Student: The target is a PPM-type phosphatase domain-containing protein from Pseudomonadota: MLCAMTFQGNASNGLQQDAFFFVDDYYQEALGITPVRQCDDAFCVAVSDGVAESNLSQYASLKTVKTVKQLWQNYLDNSNQSPVMDISKIYEKVATLPKRFYGASATLALVYRTFAKDNQSNSSVVIKHIGDSRVYHFSAMTKTWRCITRDHNLLNQIVDEQAAAENRQADFGKYNQEGMASPLYALTDCLIADSDLDNNPMPAYDSQTLAVSSDDCLVVCTDGVHDLVPCEEWQNIDKHTDLQAWLKQLRKQIYAAKGRAYDNATAILVRFDKH

The starting minibinder is: MDSEVIRAFLELAIAMEKMGSKDFREFYRLMAKFRIAKRKGDKEGLEKLYEELKREIEEMEKKMR

What is the site like?

Tutor: The target offers hydrophobic side chains such as Leu154, Leu184 and Ile192, aromatic Tyr91 and Tyr102, and acidic Glu53, Glu161, Asp189 and Asp194. All structures and binding changes here are computed, not measured. Our first reference is the starting binder, which has no reliable placement on the target.

Student: I'm thinking about Met31Ile, in the binder's second helix. Worth it?

Tutor: Not for binding; no change is expected, so the reference stays. The branched isoleucine rests against target Ala186, without apparent benefit.

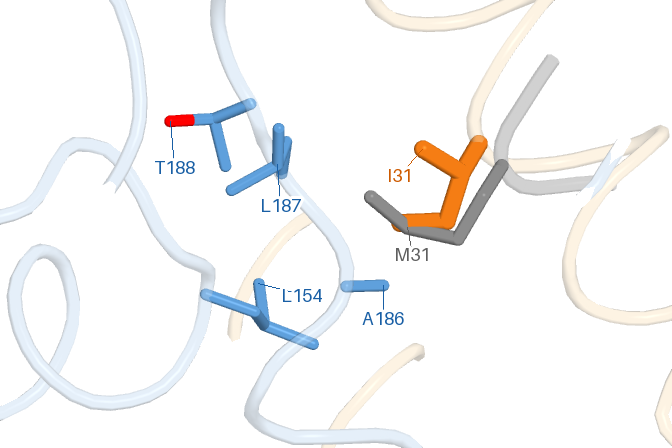
Met31Ile is shown with the old side chain gray, the new one orange, and target Leu154, Ala186, Leu187 and Thr188 blue. These views use one predicted model apiece and draw its polar contacts as dashes; the text goes by what most predictions agree on, which may be fewer bonds.

Student: Predict the consequence of Phe24Met, in the binder's loop.

Tutor: Probably no change in engagement, and it isn't kept. Methionine, still hydrophobic but more flexible, lies against target Pro183.

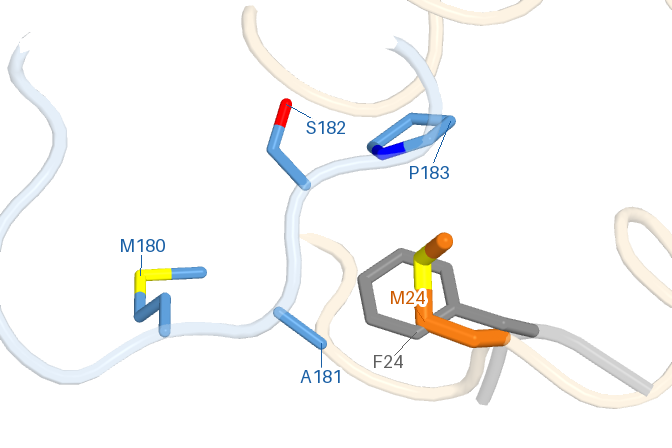
Phe24Met is shown with target Met180 through Pro183.

Student: Is binding preserved in Phe9Ala/Tyr28Leu/Arg39Lys, spanning both helices?

Tutor: No, it's predicted to fall. This mutant also lacks a reliable placement, so contacts can't explain why.

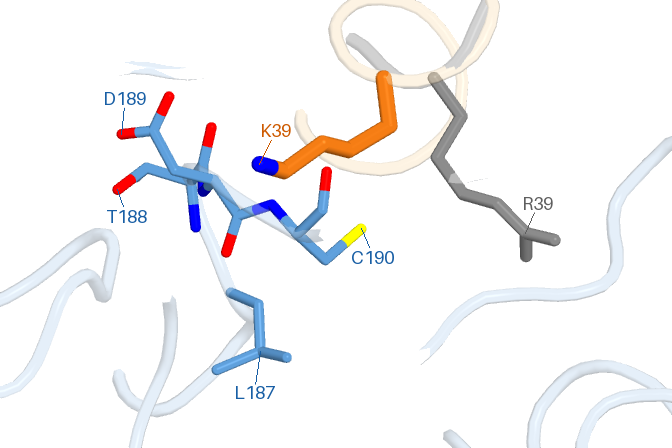
Arg39Lys is shown near target Leu187 through Cys190, with the old binder laid onto the new pose.

Student: Does Arg39Gln, in the second helix, bind better or worse than the reference?

Tutor: Better; predicted binding improves, making this the reference. Gln39 sits against target Tyr91 and Ile192, hydrogen bonding to the Ile192 backbone and to Asp194. A neutral amide that both donates and accepts hydrogen bonds may suit this partly hydrophobic spot better than a long cation.

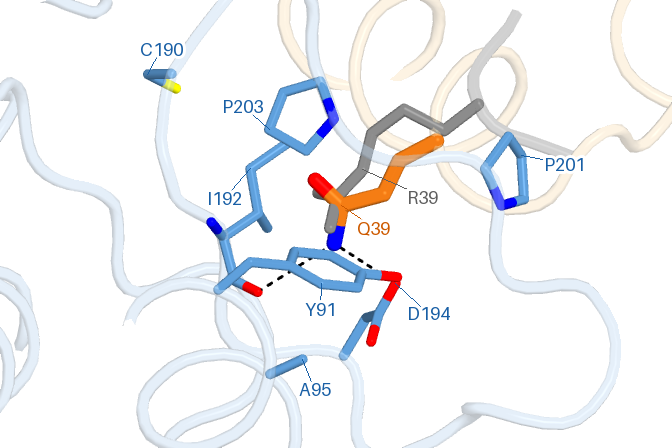
Arg39Gln is shown with target Tyr91, Ile192 and Asp194.

Student: Binder Lys38, next door, forms a salt bridge with target Asp189 and hydrogen bonds to the Thr188 backbone. Could Lys38Ser weaken the interaction?

Tutor: Yes, a large loss is predicted, and the placement becomes uncertain. Serine is uncharged and probably too short to reach those partners.

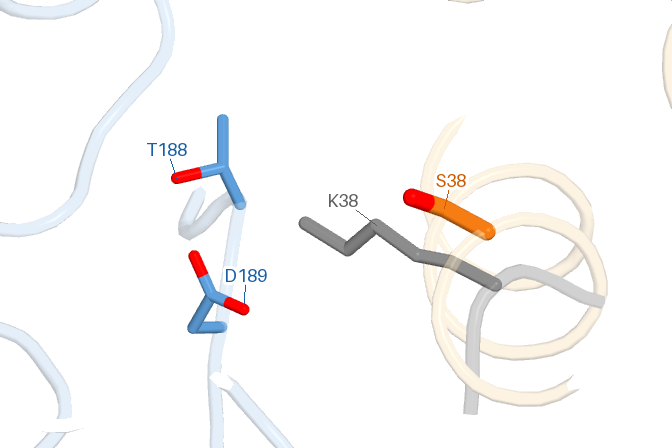
Lys38Ser is shown with target Thr188 and Asp189.

Student: Binder Leu10 touches target Ile158, while binder Phe27 meets target Leu154, Pro183 and Ala186. Is Leu10Glu/Phe27Tyr/Gln39Asp, which also replaces that hydrogen-bonding amide, worthwhile?

Tutor: Probably not; binding is predicted to fall sharply, with no dependable pose. New carboxylates may be unwelcome on this acidic surface, but no single replacement can be blamed.

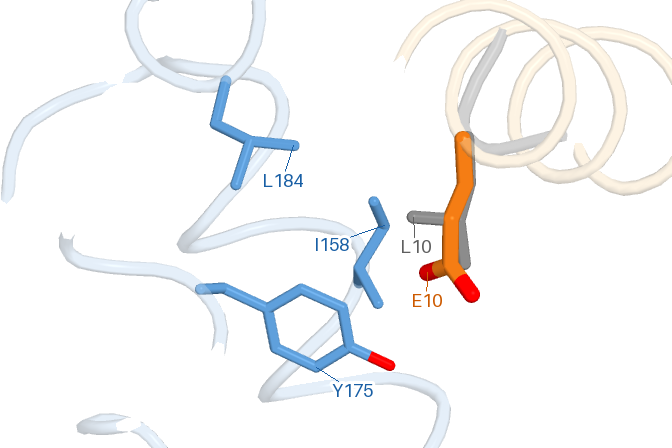
Leu10Glu is shown near target Ile158, Tyr175 and Leu184, with the mutant laid onto the earlier pose.

Student: What would Gln39Lys do, given the glutamine's contacts with target Tyr91, Ile192 and Asp194?

Tutor: Weaker engagement is expected, and the pose is unresolved. Lysine, like arginine, trails glutamine, suggesting that hydrogen-bond geometry matters more here than positive charge.

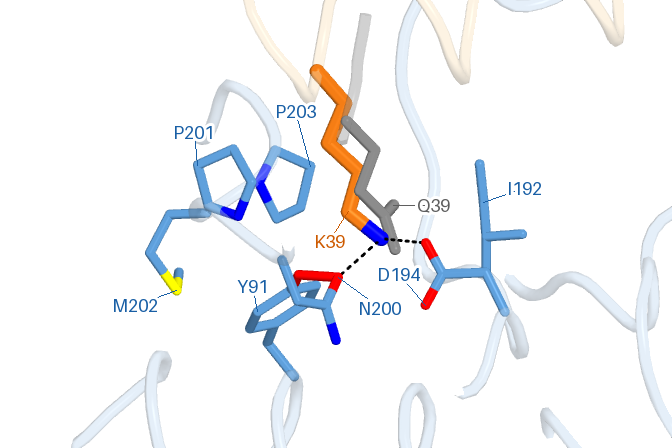
Gln39Lys is shown with target Tyr91, Ile192 and Asp194.

Student: Ile6, in the binder's first helix, leans on target Leu154 and Gln157. Does binding survive Ile6Glu?

Tutor: It's reduced in the prediction, with no trustworthy placement. Putting a charge against leucine probably spoils a hydrophobic contact.

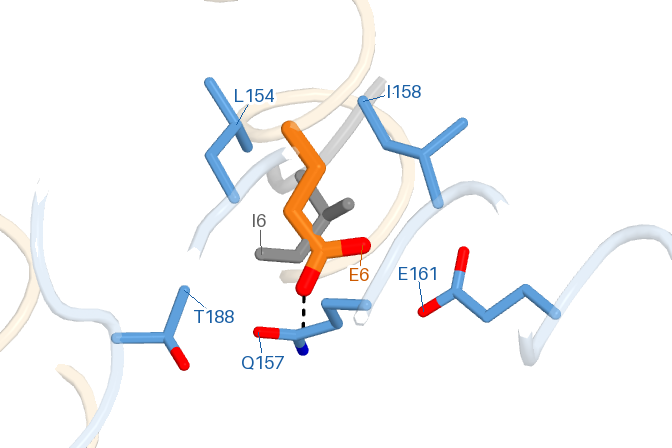
Ile6Glu is shown with target Leu154, Gln157, Ile158 and Glu161.

Student: Binder Arg35 pairs with target Glu53, hydrogen bonds to the Leu187 backbone and lies along Leu187 through Cys190. Is Leu10Asp/Arg35Gln/Lys38Gln better or worse than the reference?

Tutor: Much worse; computed binding drops and no clear pose remains. Removing two salt bridges while putting an acid beside target Ile158 could explain it, though their effects aren't separated.

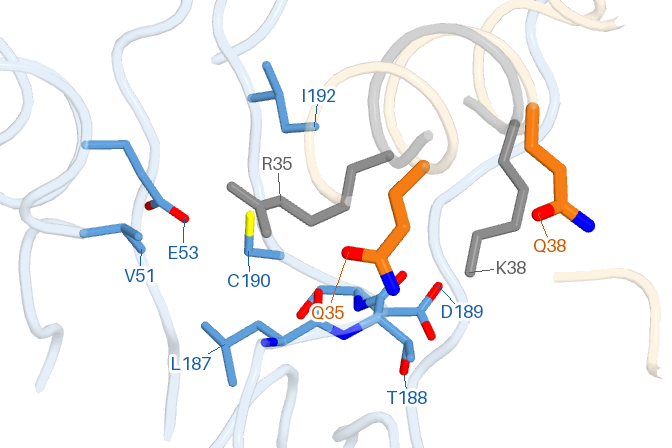
Arg35Gln/Lys38Gln is shown near target Glu53, Thr188 and Asp189, with the mutant laid onto the earlier pose.

Student: Binder Ser3 hydrogen bonds to target Glu161. Binder Lys40 does so to target Tyr102 and touches Asp194. Could Ser3Ala/Leu10Ala/Lys40Arg weaken the interaction?

Tutor: Unlikely; a large gain is predicted, and this becomes the reference. Arg40 forms salt bridges with target Asp194 and Asp196 and rests on Leu197. Ala10 still meets target Ile158, while Ala3 only grazes target Glu161.

Elsewhere, binder Arg7 gains a salt bridge to target Glu161, binder Ala13 reaches target Leu184, and binder Glu17 hydrogen bonds to target Ser182. Binder Phe24 loses target Ala181, and binder Tyr28 loses target Ser182 and Pro183. Arginine's broad charged group may suit the paired aspartates, and smaller residues may let the first helix settle, but the credit is shared.

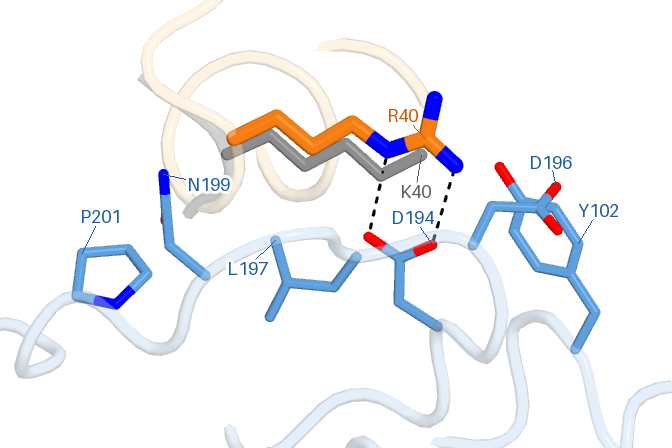
Lys40Arg is shown with target Tyr102, Asp194, Asp196 and Leu197.

Student: Binder Asp2 has no consistent target contact. Is Asp2Phe worth it?

Tutor: Probably not; binding is predicted to fall. The ring merely brushes target Gln157, so the contacts don't explain the loss.

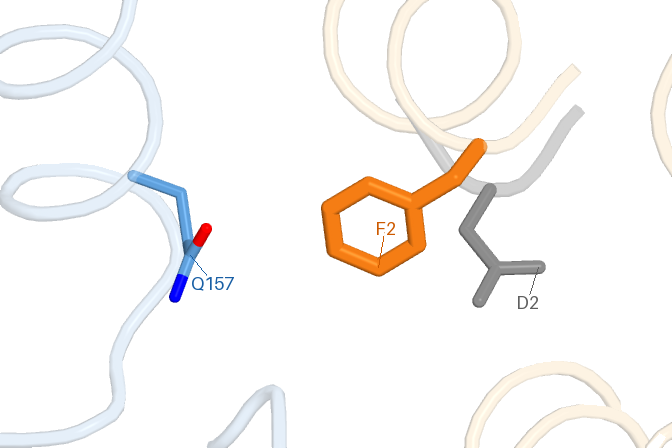
Asp2Phe is shown with target Gln157.

Student: In this reference, binder Phe24 touches target Pro183, and binder Gln39 touches target Tyr91 and Leu197. Predict the consequence of Phe24Ser/Gln39Met.

Tutor: Much weaker engagement is expected. Ser24 makes no lasting contact, while Met39 lies against target Tyr91, Ile192 and Asp194. Binder Glu17 and Arg35 also lose some packing. Losing the ring's cover over proline, the amide, or both may be responsible.

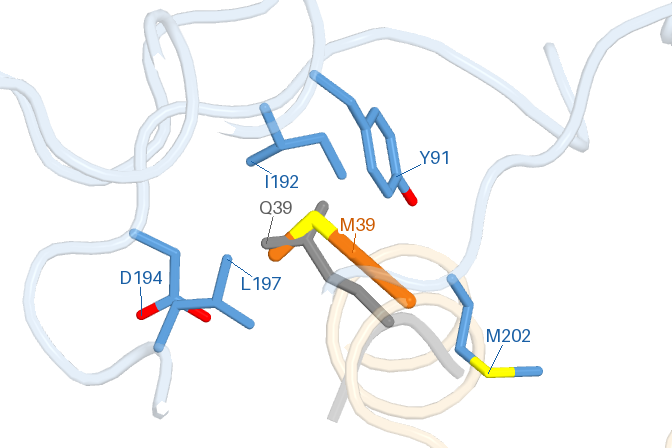
Gln39Met is shown with target Tyr91, Ile192, Asp194 and Leu197.

Student: Ile36, in the binder's second helix, contacts target Tyr102 and Ile192. Is binding preserved in Ile36His?

Tutor: No, modelled binding is reduced. Histidine keeps both partners and adds a hydrogen bond to target Asp194. Binder Arg35 gains target Ile192, but binder Glu17 loses target Ser182 and Pro183. The new bond may not repay burying a polar ring where isoleucine fits.

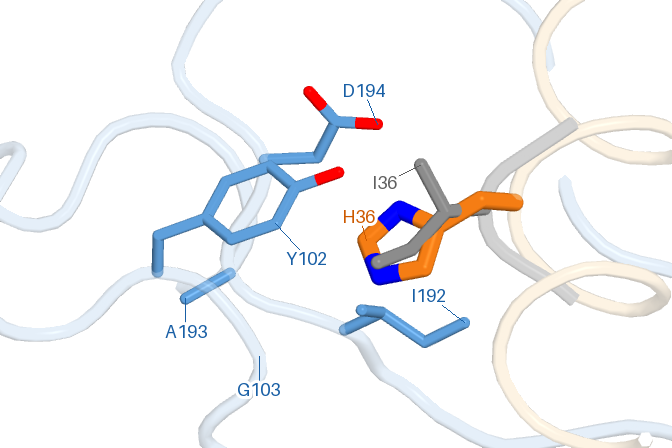
Ile36His is shown with target Tyr102, Ile192 and Asp194.

Student: Binder Ala13 meets target Pro183 and Leu184, and binder Ala32 hardly reaches target Glu53. If I order Ala13Val/Ala32Phe, is it better or worse?

Tutor: Better; predicted binding improves, and it becomes the reference. Val13 touches target Leu184, and Phe32 spreads over target Tyr102, Gly103 and Ile192. Binder Arg7, Phe27 and Phe34 gain packing, while binder Glu17 loses target Ser182 and Pro183 and binder Arg35 loses target Cys190. Extra buried hydrophobic surface probably helps, through either replacement or both.

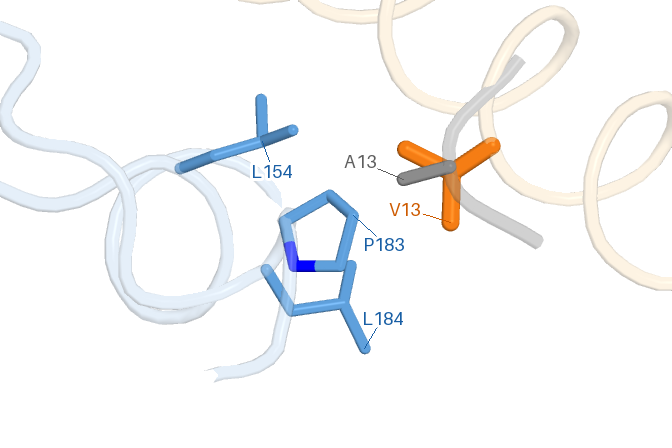
Ala13Val is shown with target Leu154, Pro183 and Leu184.

Student: Could Phe27Tyr/Phe32Tyr weaken the interaction? It alters that new ring and the one against target Leu154, Pro183 and Ala186.

Tutor: Yes, severe weakening is predicted, and the binder sits differently. Tyr27 hydrogen bonds to the backbone of target Leu187, and Tyr32 moves to target Pro201. One or both hydroxyls may be hard to bury in the earlier arrangement.

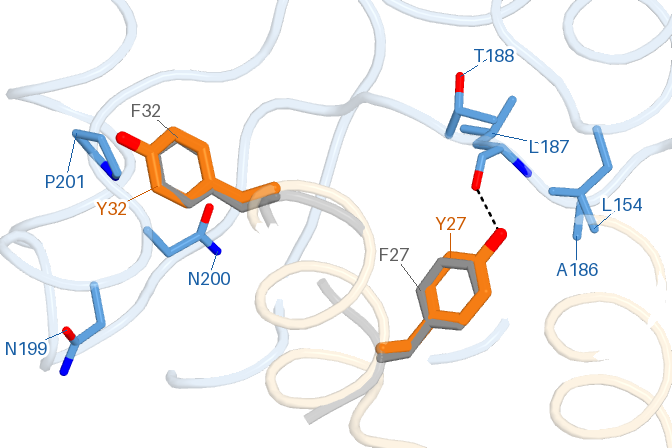
Phe27Tyr/Phe32Tyr is shown near target Leu154, Leu187 and Pro201, with the old binder laid onto the new pose.

Student: Which design is best overall?

Tutor: Ser3Ala/Leu10Ala/Ala13Val/Ala32Phe/Arg39Gln/Lys40Arg, with a confidently modelled interface and far better predicted binding than the start: MDAEVIRAFAELVIAMEKMGSKDFREFYRLMFKFRIAKQRGDKEGLEKLYEELKREIEEMEKKMR

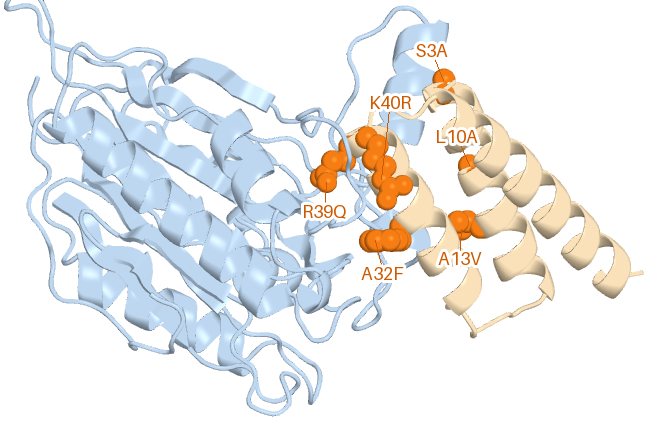
The final complex is shown with the target pale blue, the binder pale orange, and side chains differing from the start as orange spheres.

Student: So what does this target want from a binder?

Tutor: The predictions favor hydrophobic packing bordered by positive charge. Binder Ile6, Ala10, Val13, Phe24 and Phe27 cover the target's Leu154, Ile158, Pro183 and Leu184, while binder Phe32 and Ile36 gather around target Ile192. Long cations at binder positions 7, 35, 38 and 40 pair with target Glu161, Glu53, Asp189 and Asp194, respectively. Binder position 39 favors neutral glutamine, which hydrogen bonds to the target's backbone.

Single replacements most clearly support the binder's Ile6, Ile36, Lys38 and Gln39; the rest relies on combined replacements or contacts alone. The predictions argue against polar residues at binder positions 6 and 36, serine at 38, cations at 39 and phenylalanine at 2, and less directly against acids at 10 and tyrosines at 27 and 32.